# Mutating an antibody against cardiac myosin-binding protein C

The target, an Ig-like C2-type domain of human cardiac myosin-binding protein C: PIGLFVMRPQDGEVTVGGSITFSARVAGASLLKPPVVKWFKGKWVDLSSKVGQHLQLHDSYDRASKVYLFELHITDAQPAFTGSYRCEVSTKDKFDCSNFNLTV

The starting antibody Fv: VH: QVQLVQSGAEVKKPGASVKVSCKASGYTFTTYQIHWVRQAPGQGLEWMGYIYPSNGYTNYHQNFKDRVTMTRDTSISTAYMELSRLRSDDTAVYYCARYLIGPSPTFAFDPWGQGTTVTVSS VL: DIVMSQSPSSLSASVGDRVTITCKSSQSLISFYNGKNYLAWYQQKPGKSPKLLIYWASNRASGVPDRFSGSGSGTDFTLTISSLQPEDFATYYCQQSYFLTTFGQGTKLEIK

Predicted complex (target, then binder):
């Protein structure tokens, strides 16, 4: 009942070379525009700049349930990917974030 | 060569359960989701859900979530789909398929298994 | 679920003809992250599993002949076979992967 998330990304574990997806759900019923979602590693690394061999981002919206789904896909995981991550959500007048950890 | 090879045809009575296997080869099994899709005779394709082999996470279509269980055994690169409380309208060919999300992603299914025919009759 | 509607349900055509199959989604399939349409096309021959033809609405999968092309954006998509061959007898399905996944009901192509 607090903040913007209907479902927060959860901590994850993956073996080296494996893949994992982190998901966030945001209620859209009261929103005029899609929320802006950003994914970070640590404090400053905006993962949109890292899309490529090991990382994909996916957005979706279901009109029936009025829920946005945002996904961070990590593939062929490397030990260096271990660490703290953050999902930030912004709307016109609200901001929220959710931290999670990946262990490789 | 990337392949998904499924278990053989099954004949079941209403009320029983069926468990279909899908063995992957030619790629790292834990890299990609495995999706399950069925096709009733003369009908189109119906998505049932997926499993992420690396951690066992599943997501089921609402129509199946009370009756389907998807599992995997990473030691033998095999995914499983079990459907319980079978009805005659569960008669279909059941496919597994690899969802391409990773390097050079397509967000589509390639390859598909050869299909497993499940017949539910009294 | 995102509803995918194909048209026509079936058609017959002669070798050499240009064939067009359409697919309409109940909502846009465009990602605001990358601007791409999460739409694929599959060919399924009788007794066989589906085979990927087109992804991202317009990209041919490896090994697919260039007579197959995909076009469209948002909610309206088209699969075109520019010069129909005898081996193109099959049922064709569109698929969205924007929100989970759903398939169109299929289009059966018969060759005269």
């Amino acid at each position: 009942p607090i903040g913007l998330f209907v479902m927060r990304p959860q901590d994850g574990e993956v073996t080296v070379g494996g893949s994992i997806t982190f998901s966030a759900r945001v209620a859209g019923a009261s929103l005029l525009k899609p929320p802006v979602v950003k994914w970070f590693k640590g404090k400053w690394v905006d993962l949109s700049s890292k899309v490529g061999q090991h990382l994909q981002l996916h957005d979706s919206y279901d009109r029936a349930s009025k829920v946005y789904l945002f996904e961070l896909h990590i593939t062929d995981a490397q030990p260096a990917f271990t660490g703290s991550y953050r999902c930030e959500v912004s709307t016109k007048d609200k901001f929220d974030c959710s931290n999670f950890n990946l262990t490789v | 060569q990337v392949q998904l090879v499924q278990s053989g045809a099954e004949v079941k009575k209403p009320g029983a359960s069926v468990k279909v296997s899908c063995k992957a080869s030619g790629y790292t099994f834990t890299t990609y989701q495995i999706h399950w899709v069925r096709q009733a005779p003369g009908q189109g394709l119906e998505w049932m859900g997926y499993i992420y082999p690396s951690n066992g996470y599943t997501n089921y279509h609402q129509n199946f979530k009370d009756r389907v269980t998807m599992t995997r055994d990473t030691s033998i690169s095999t995914a499983y789909m079990e459907l319980s409380r079978l009805r005659s309208d569960d008669t279909a060919v059941y496919y597994c398929a690899r969802y391409l999300i990773g390097p050079s992603p397509t967000f589509a299914f390639d390859p598909w298994g050869q299909g497993t025919t499940v017949t539910v009759s009294s | 679920d995102i509803v995918m509607s194909q048209s026509p349900s079936s058609l017959s055509a002669s070798v050499g003809d240009r064939v067009t199959i359409t697919c309409k989604s109940s909502q846009s399939l465009i990602s605001f992250y990358n601007g791409k349409n999460y739409l694929a096309w599959y060919q399924q021959k009788p007794g066989k599993s589906p085979k990927l033809l087109i992804y991202w609405a317009s990209n041919r999968a490896s090994g697919v002949p260039d007579r197959f092309s995909g076009s469209g954006s948002g909610t309206d998509f088209t699969l075109t076979i520019s010069s129909l061959q005898p081996e193109d007898f099959a049922t064709y399905y569109c698929q969205q992967s924007y929100f989970l996944t759903t398939f169109g009901q299929g289009t059966k192509l018969e060759i005269k």

The site spans the target's Q56–D62 strand, neighboring strand residues such as S19, W39 and F70, and loop residues including P34, Q53 and R63. The antibody's heavy chain (HC) starts out over S19, Q53 and H73, while its light chain (LC) follows L57 through R63.

Antibody residues carry HC or LC, and unprefixed residues belong to the target. Numbering runs sequentially along each chain. All structures and binding effects here are computed rather than measured, so they may be mistaken. Each trial is compared with the baseline, the best design so far.

## Trial 1: HC Y52M/LC S31H

What happens with methionine in CDR-H2 and histidine in CDR-L1?

Result: The pair is predicted to diminish binding. In the baseline, HC Y52 rests against S19, I20 and T21, and LC S31 hydrogen-bonds to D59. The mutant cannot be placed reliably on the target, so its contacts offer no explanation.

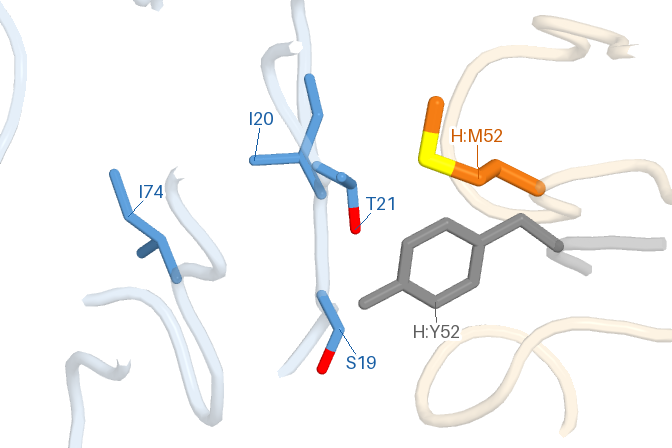
HC Y52M beside S19, I20 and T21, with the old side chain gray, the new one orange and target residues blue. The close-ups each come from a single predicted structure, whose polar contacts are dashed; the text counts only contacts that most of the models share.

## Trial 2: HC P103N

How does asparagine compare with this CDR-H3 proline?

Result: Predicted binding is essentially unchanged, and the baseline stays. Both residues lie against Q53, and the added amide finds no hydrogen-bond partner on the target.

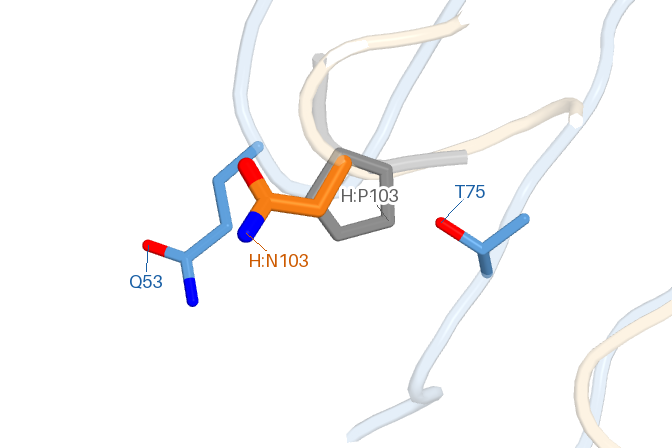
HC P103N near Q53 and T75.

## Trial 3: LC F32L

What does trading a CDR-L1 ring for leucine do?

Result: It is predicted to boost binding and joins the baseline. Leucine keeps phenylalanine's packing against P34 and D59 and its backbone hydrogen bond to D59, while adding Y68 and F70. Next door, LC Y33 gains a hydrogen bond to W39. The smaller, branched side chain probably fits this largely hydrophobic patch better, though a few contacts elsewhere are lost.

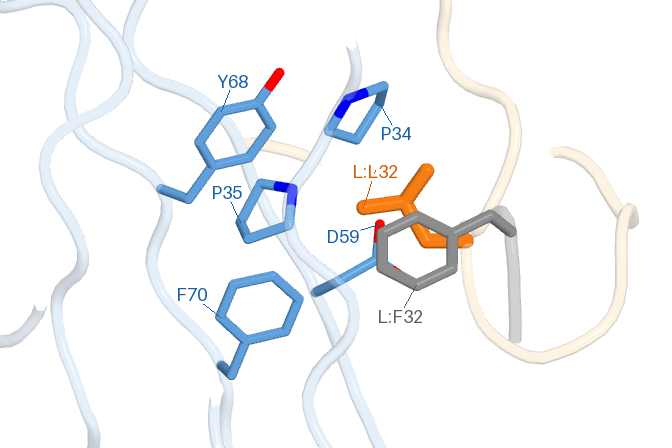
LC F32L among P34, D59, Y68 and F70.

## Trial 4: LC I30T

Does a more polar side chain matter at this CDR-L1 position?

Result: Binding is predicted to hold steady, so the baseline keeps isoleucine. Either residue only grazes D59, which may explain the indifference.

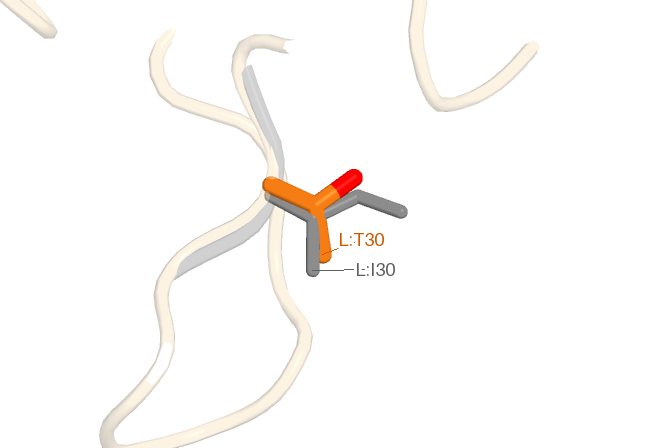
LC I30T, with no target residue near enough to draw.

## Trial 5: HC P103G/LC S97R

What about glycine in CDR-H3 together with arginine in CDR-L3?

Result: The pair is predicted to boost binding greatly, and both mutations carry forward. Where proline packed against Q53, HC G103 only brushes G52 and Q53. LC R97 keeps serine's backbone hydrogen bond to H58, and HC F107 replaces HC P105 against Q56. Glycine may let the loop settle differently, but this trial cannot separate the two mutations.

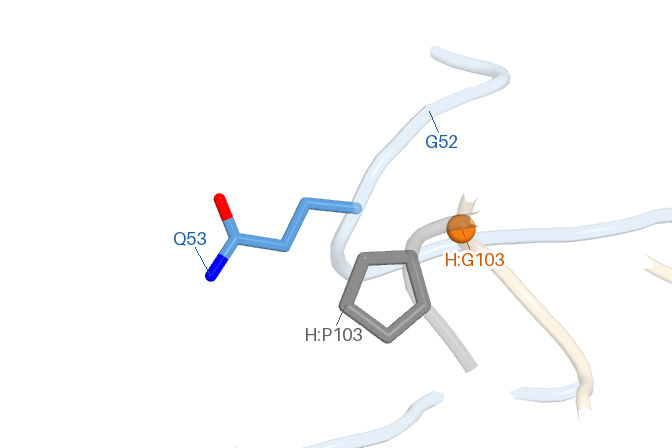
HC P103G beside G52 and Q53.

## Trial 6: HC G102Q/LC Y33F

What if CDR-H3 gains a glutamine while a CDR-L1 tyrosine sheds its hydroxyl?

Result: This is predicted to diminish binding. HC Q102 packs against Q53 but loses glycine's backbone hydrogen bond to it. LC F33 retains the ring's packing and adds V37, yet cannot hydrogen-bond to W39. Either missing bond could be responsible.

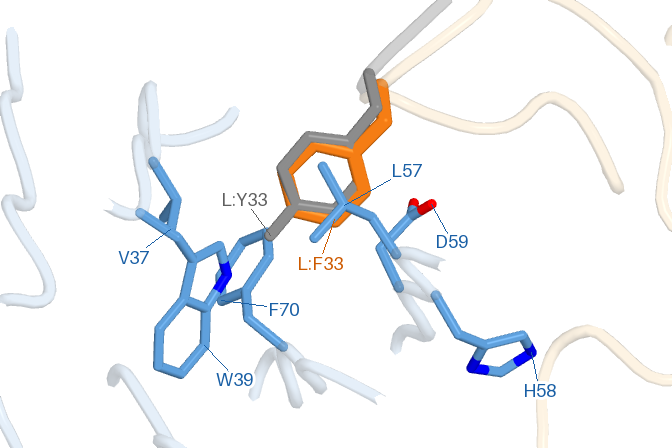
LC Y33F among V37, W39, L57 and F70.

## Trial 7: HC F107I/LC L32F

How does isoleucine in CDR-H3 combine with a return to phenylalanine in CDR-L1?

Result: Predicted binding diminishes sharply. In the baseline, HC F107 lies against Q56 and H58, and LC L32 reaches Y68 and F70. The mutant yields no trustworthy bound structure. Undoing trial 3 plausibly contributes, but each mutation's share is unknown.

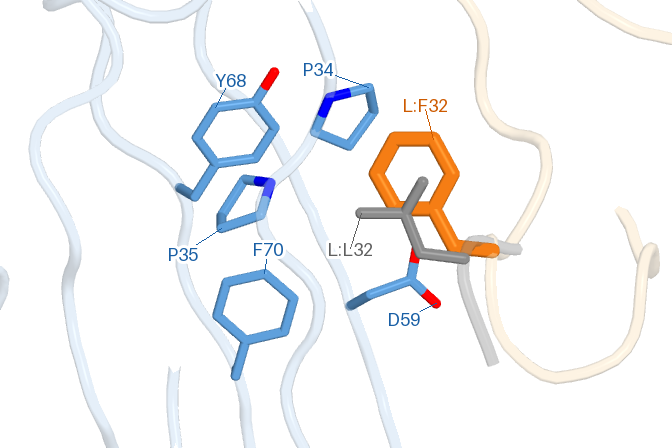
LC L32F with P34, D59, Y68 and F70.

## Trial 8: HC I101H/LC F99Y

What comes of making two hydrophobic contacts more polar?

Result: Together they are predicted to diminish binding. HC H101 keeps isoleucine's contact with H73 but loses Q56. LC Y99 adds a hydrogen bond to D62 but gives up phenylalanine's packing against S60. The added polar contact may not repay the lost packing.

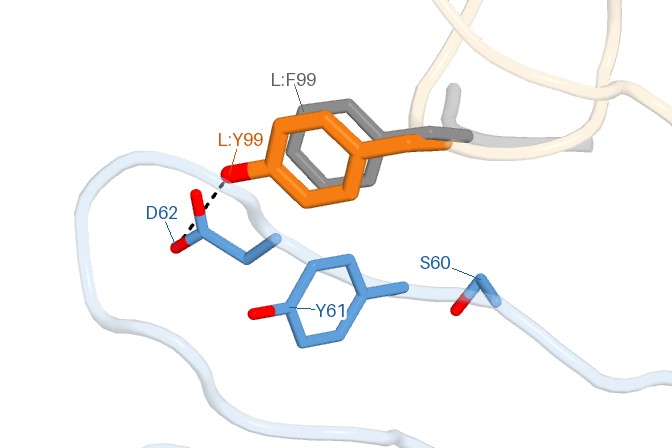
LC F99Y alongside S60, Y61 and D62.

## Trial 9: LC I30T/LC R97S

What happens when threonine is retried in CDR-L1 and serine returns to CDR-L3?

Result: The combination is predicted to boost binding and becomes the baseline. Neither position changes its contacts: LC T30 skims D59, and LC S97 bonds to H58 through its backbone. Nearby, LC Q27 gains a hydrogen bond to R63, and the LC Y98 backbone gains one to H58. Threonine alone was neutral earlier, hinting that removing the bulky arginine helps, although that test used a different baseline.

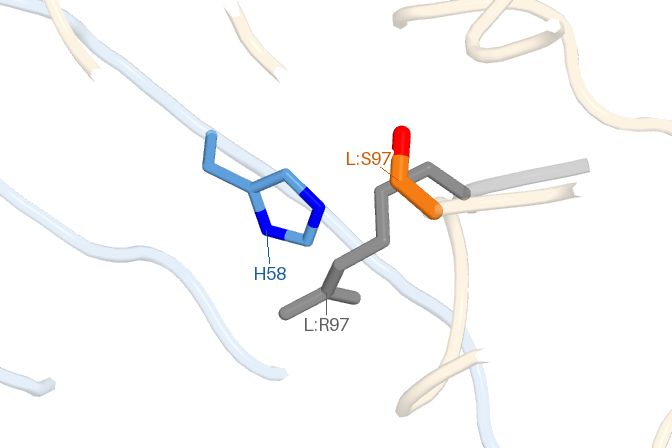
LC R97S next to H58.

## Trial 10: LC Y38R

How does arginine fare in place of a tyrosine near the acidic D59?

Result: It is predicted to diminish binding greatly. Tyrosine packs against H58 and hydrogen-bonds to both the backbone and side chain of D59. Arginine touches and bonds to H58 but loses both D59 bonds, and HC F107 loses its H58 contact. Geometry seems to matter more here than opposite charge.

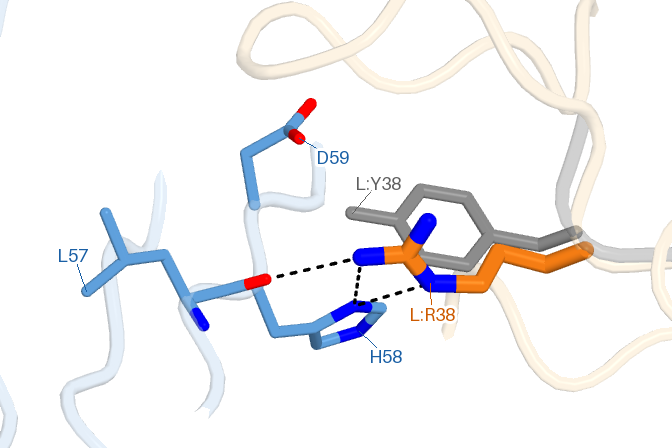
LC Y38R facing L57, H58 and D59.

## Trial 11: LC Y98D

What does aspartate do in place of this CDR-L3 tyrosine?

Result: Predicted binding diminishes. The backbone bond to H58 survives, but packing against S60 and Y61 disappears, along with a hydrogen bond to the Y61 backbone. The new negative charge also sits near D59, which probably repels it.

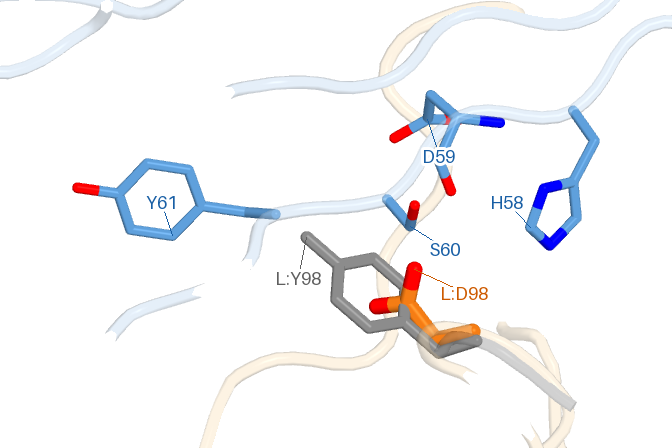
LC Y98D near H58, D59, S60 and Y61.

## Trial 12: HC F107L/LC Y33V

What if two aromatic residues become aliphatic?

Result: The pair is predicted to diminish binding steeply. HC L107 still meets Q56 and H58. LC V33 keeps only F70, losing tyrosine's packing against W39 and L57–D59 and its hydrogen bond to W39. That makes valine the likelier cause, though it is not tested alone.

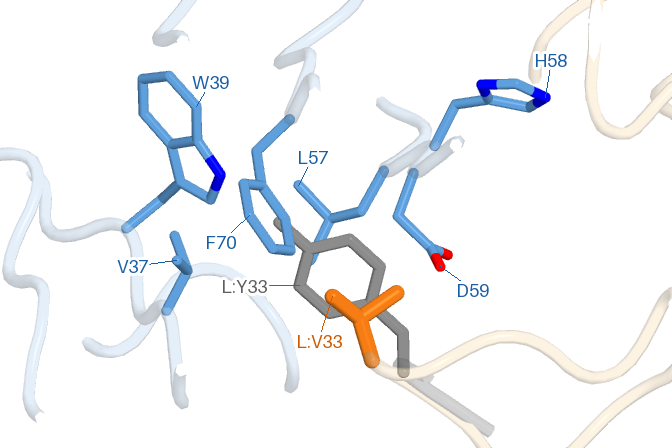
LC Y33V with W39, L57, H58, D59 and F70.

## Trial 13: HC G103N

How does asparagine compare here now that the baseline has glycine?

Result: This mutation is predicted to diminish binding greatly. In the current baseline, glycine makes a backbone-to-backbone hydrogen bond with G52. Asparagine loses it and leans on Q53, as proline did. Since asparagine and proline performed alike, glycine may allow a close approach or backbone shape that neither can match.

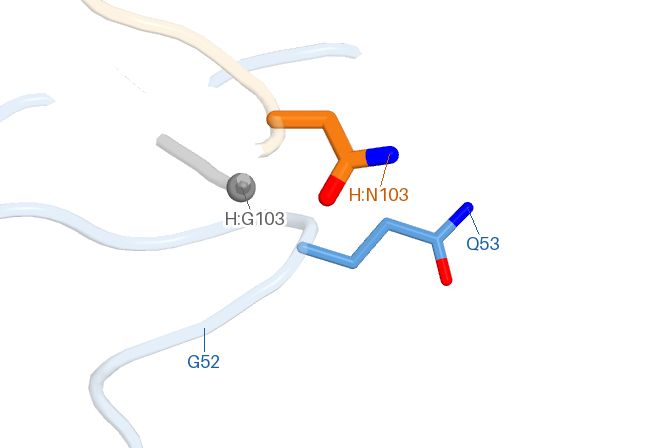
HC G103N beside G52 and Q53.

## Trial 14: HC G102H/LC Y38N

What follows from histidine in CDR-H3 and asparagine in CDR-L1?

Result: The mutations are predicted to diminish binding. Where glycine made little contact, HC H102 hydrogen-bonds to T75 and the Q53 backbone. However, LC N38 hardly reaches H58 and lacks tyrosine's D59 bonds, and HC G103 loses its bond to G52. The losses appear to outweigh the gains.

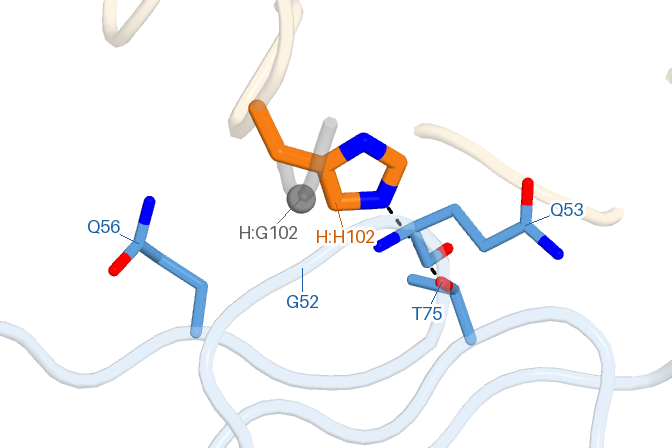
HC G102H among G52, Q53, Q56 and T75.

## Trial 15: LC Y38I/LC S97T

How do two beta-branched residues behave near H58?

Result: Predicted binding diminishes by a wide margin. LC T97 preserves serine's backbone bond to H58. LC I38 only grazes H58 and has no hydroxyl for D59, so the missing tyrosine is the more plausible cause.

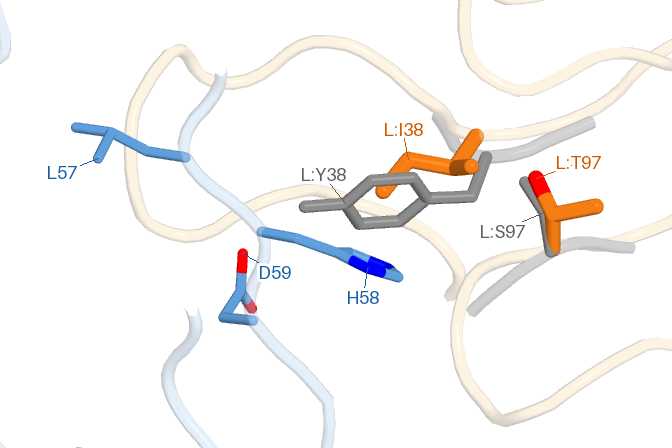
LC Y38I/LC S97T beside L57, H58 and D59.

## Trial 16: LC L32I/LC Y33N

What about isoleucine and asparagine side by side in CDR-L1?

Result: They are predicted to diminish binding. LC I32 keeps all of leucine's partners. LC N33 touches and hydrogen-bonds to D59 but abandons W39, L57, H58 and F70, suggesting that a small amide cannot cover the surface the ring does.

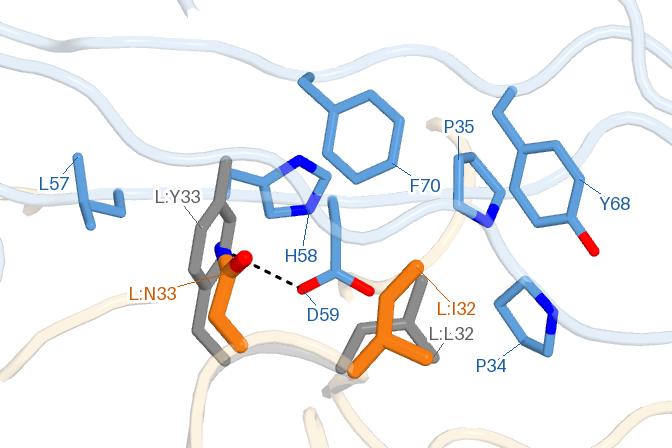
LC L32I/LC Y33N near P34, D59, Y68 and F70.

## Trial 17: LC Y33W/LC Y38S

What if one CDR-L1 tyrosine grows to tryptophan and another shrinks to serine?

Result: This is predicted to diminish binding sharply. LC W33 packs against V51 and L57 and hydrogen-bonds to L57 and D59, but leaves W39, H58 and F70. LC S38 scarcely meets H58 and loses the D59 bonds. Both mutations may contribute.

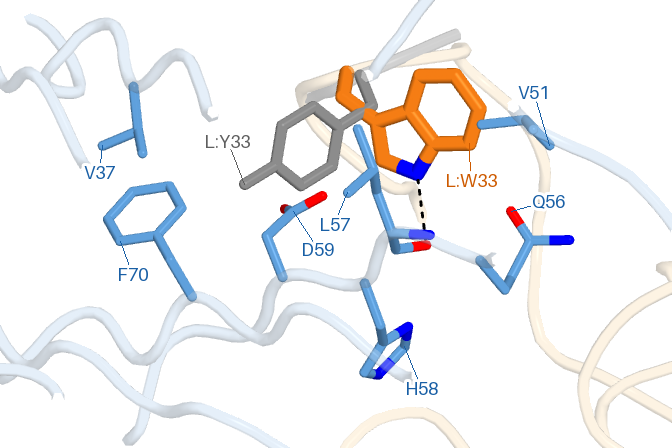
LC Y33W among V51, L57, H58, D59 and F70.

## The final design: HC P103G/LC I30T/LC F32L

The best design comes from trial 9, and its three mutations together are predicted to boost binding greatly over the start.

Its sequence: VH: QVQLVQSGAEVKKPGASVKVSCKASGYTFTTYQIHWVRQAPGQGLEWMGYIYPSNGYTNYHQNFKDRVTMTRDTSISTAYMELSRLRSDDTAVYYCARYLIGGSPTFAFDPWGQGTTVTVSS VL: DIVMSQSPSSLSASVGDRVTITCKSSQSLTSLYNGKNYLAWYQQKPGKSPKLLIYWASNRASGVPDRFSGSGSGTDFTLTISSLQPEDFATYYCQQSYFLTTFGQGTKLEIK

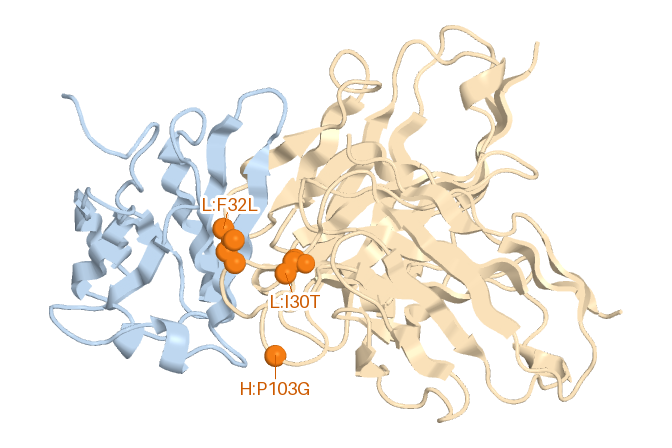
The final complex, with the target pale blue, the antibody pale orange and side chains that differ from the start as orange spheres.

## What this target wants

The predictions favor a light chain that wraps the H58–Y61 stretch with tyrosines, which both pack and hydrogen-bond. LC Y33 bridges that strand to W39 and F70, LC Y38 holds H58 and D59, and LC Y98 covers S60 and Y61. Leucine is preferred to phenylalanine at LC position 32, against P34, Y68 and F70. LC position 30 tolerates isoleucine or threonine, and serine suffices for the backbone bond at LC position 97.

In the heavy chain, the predictions favor glycine at HC position 103, close to G52. The best design also keeps HC Y52 by S19 and hydrophobic packing from HC I101, HC F107 and LC F99, although these were only mutated in pairs.

The predictions argue against replacing the three light-chain tyrosines, placing an acid beside D59, putting proline or asparagine at HC position 103, or trading broad packing for an isolated hydrogen bond.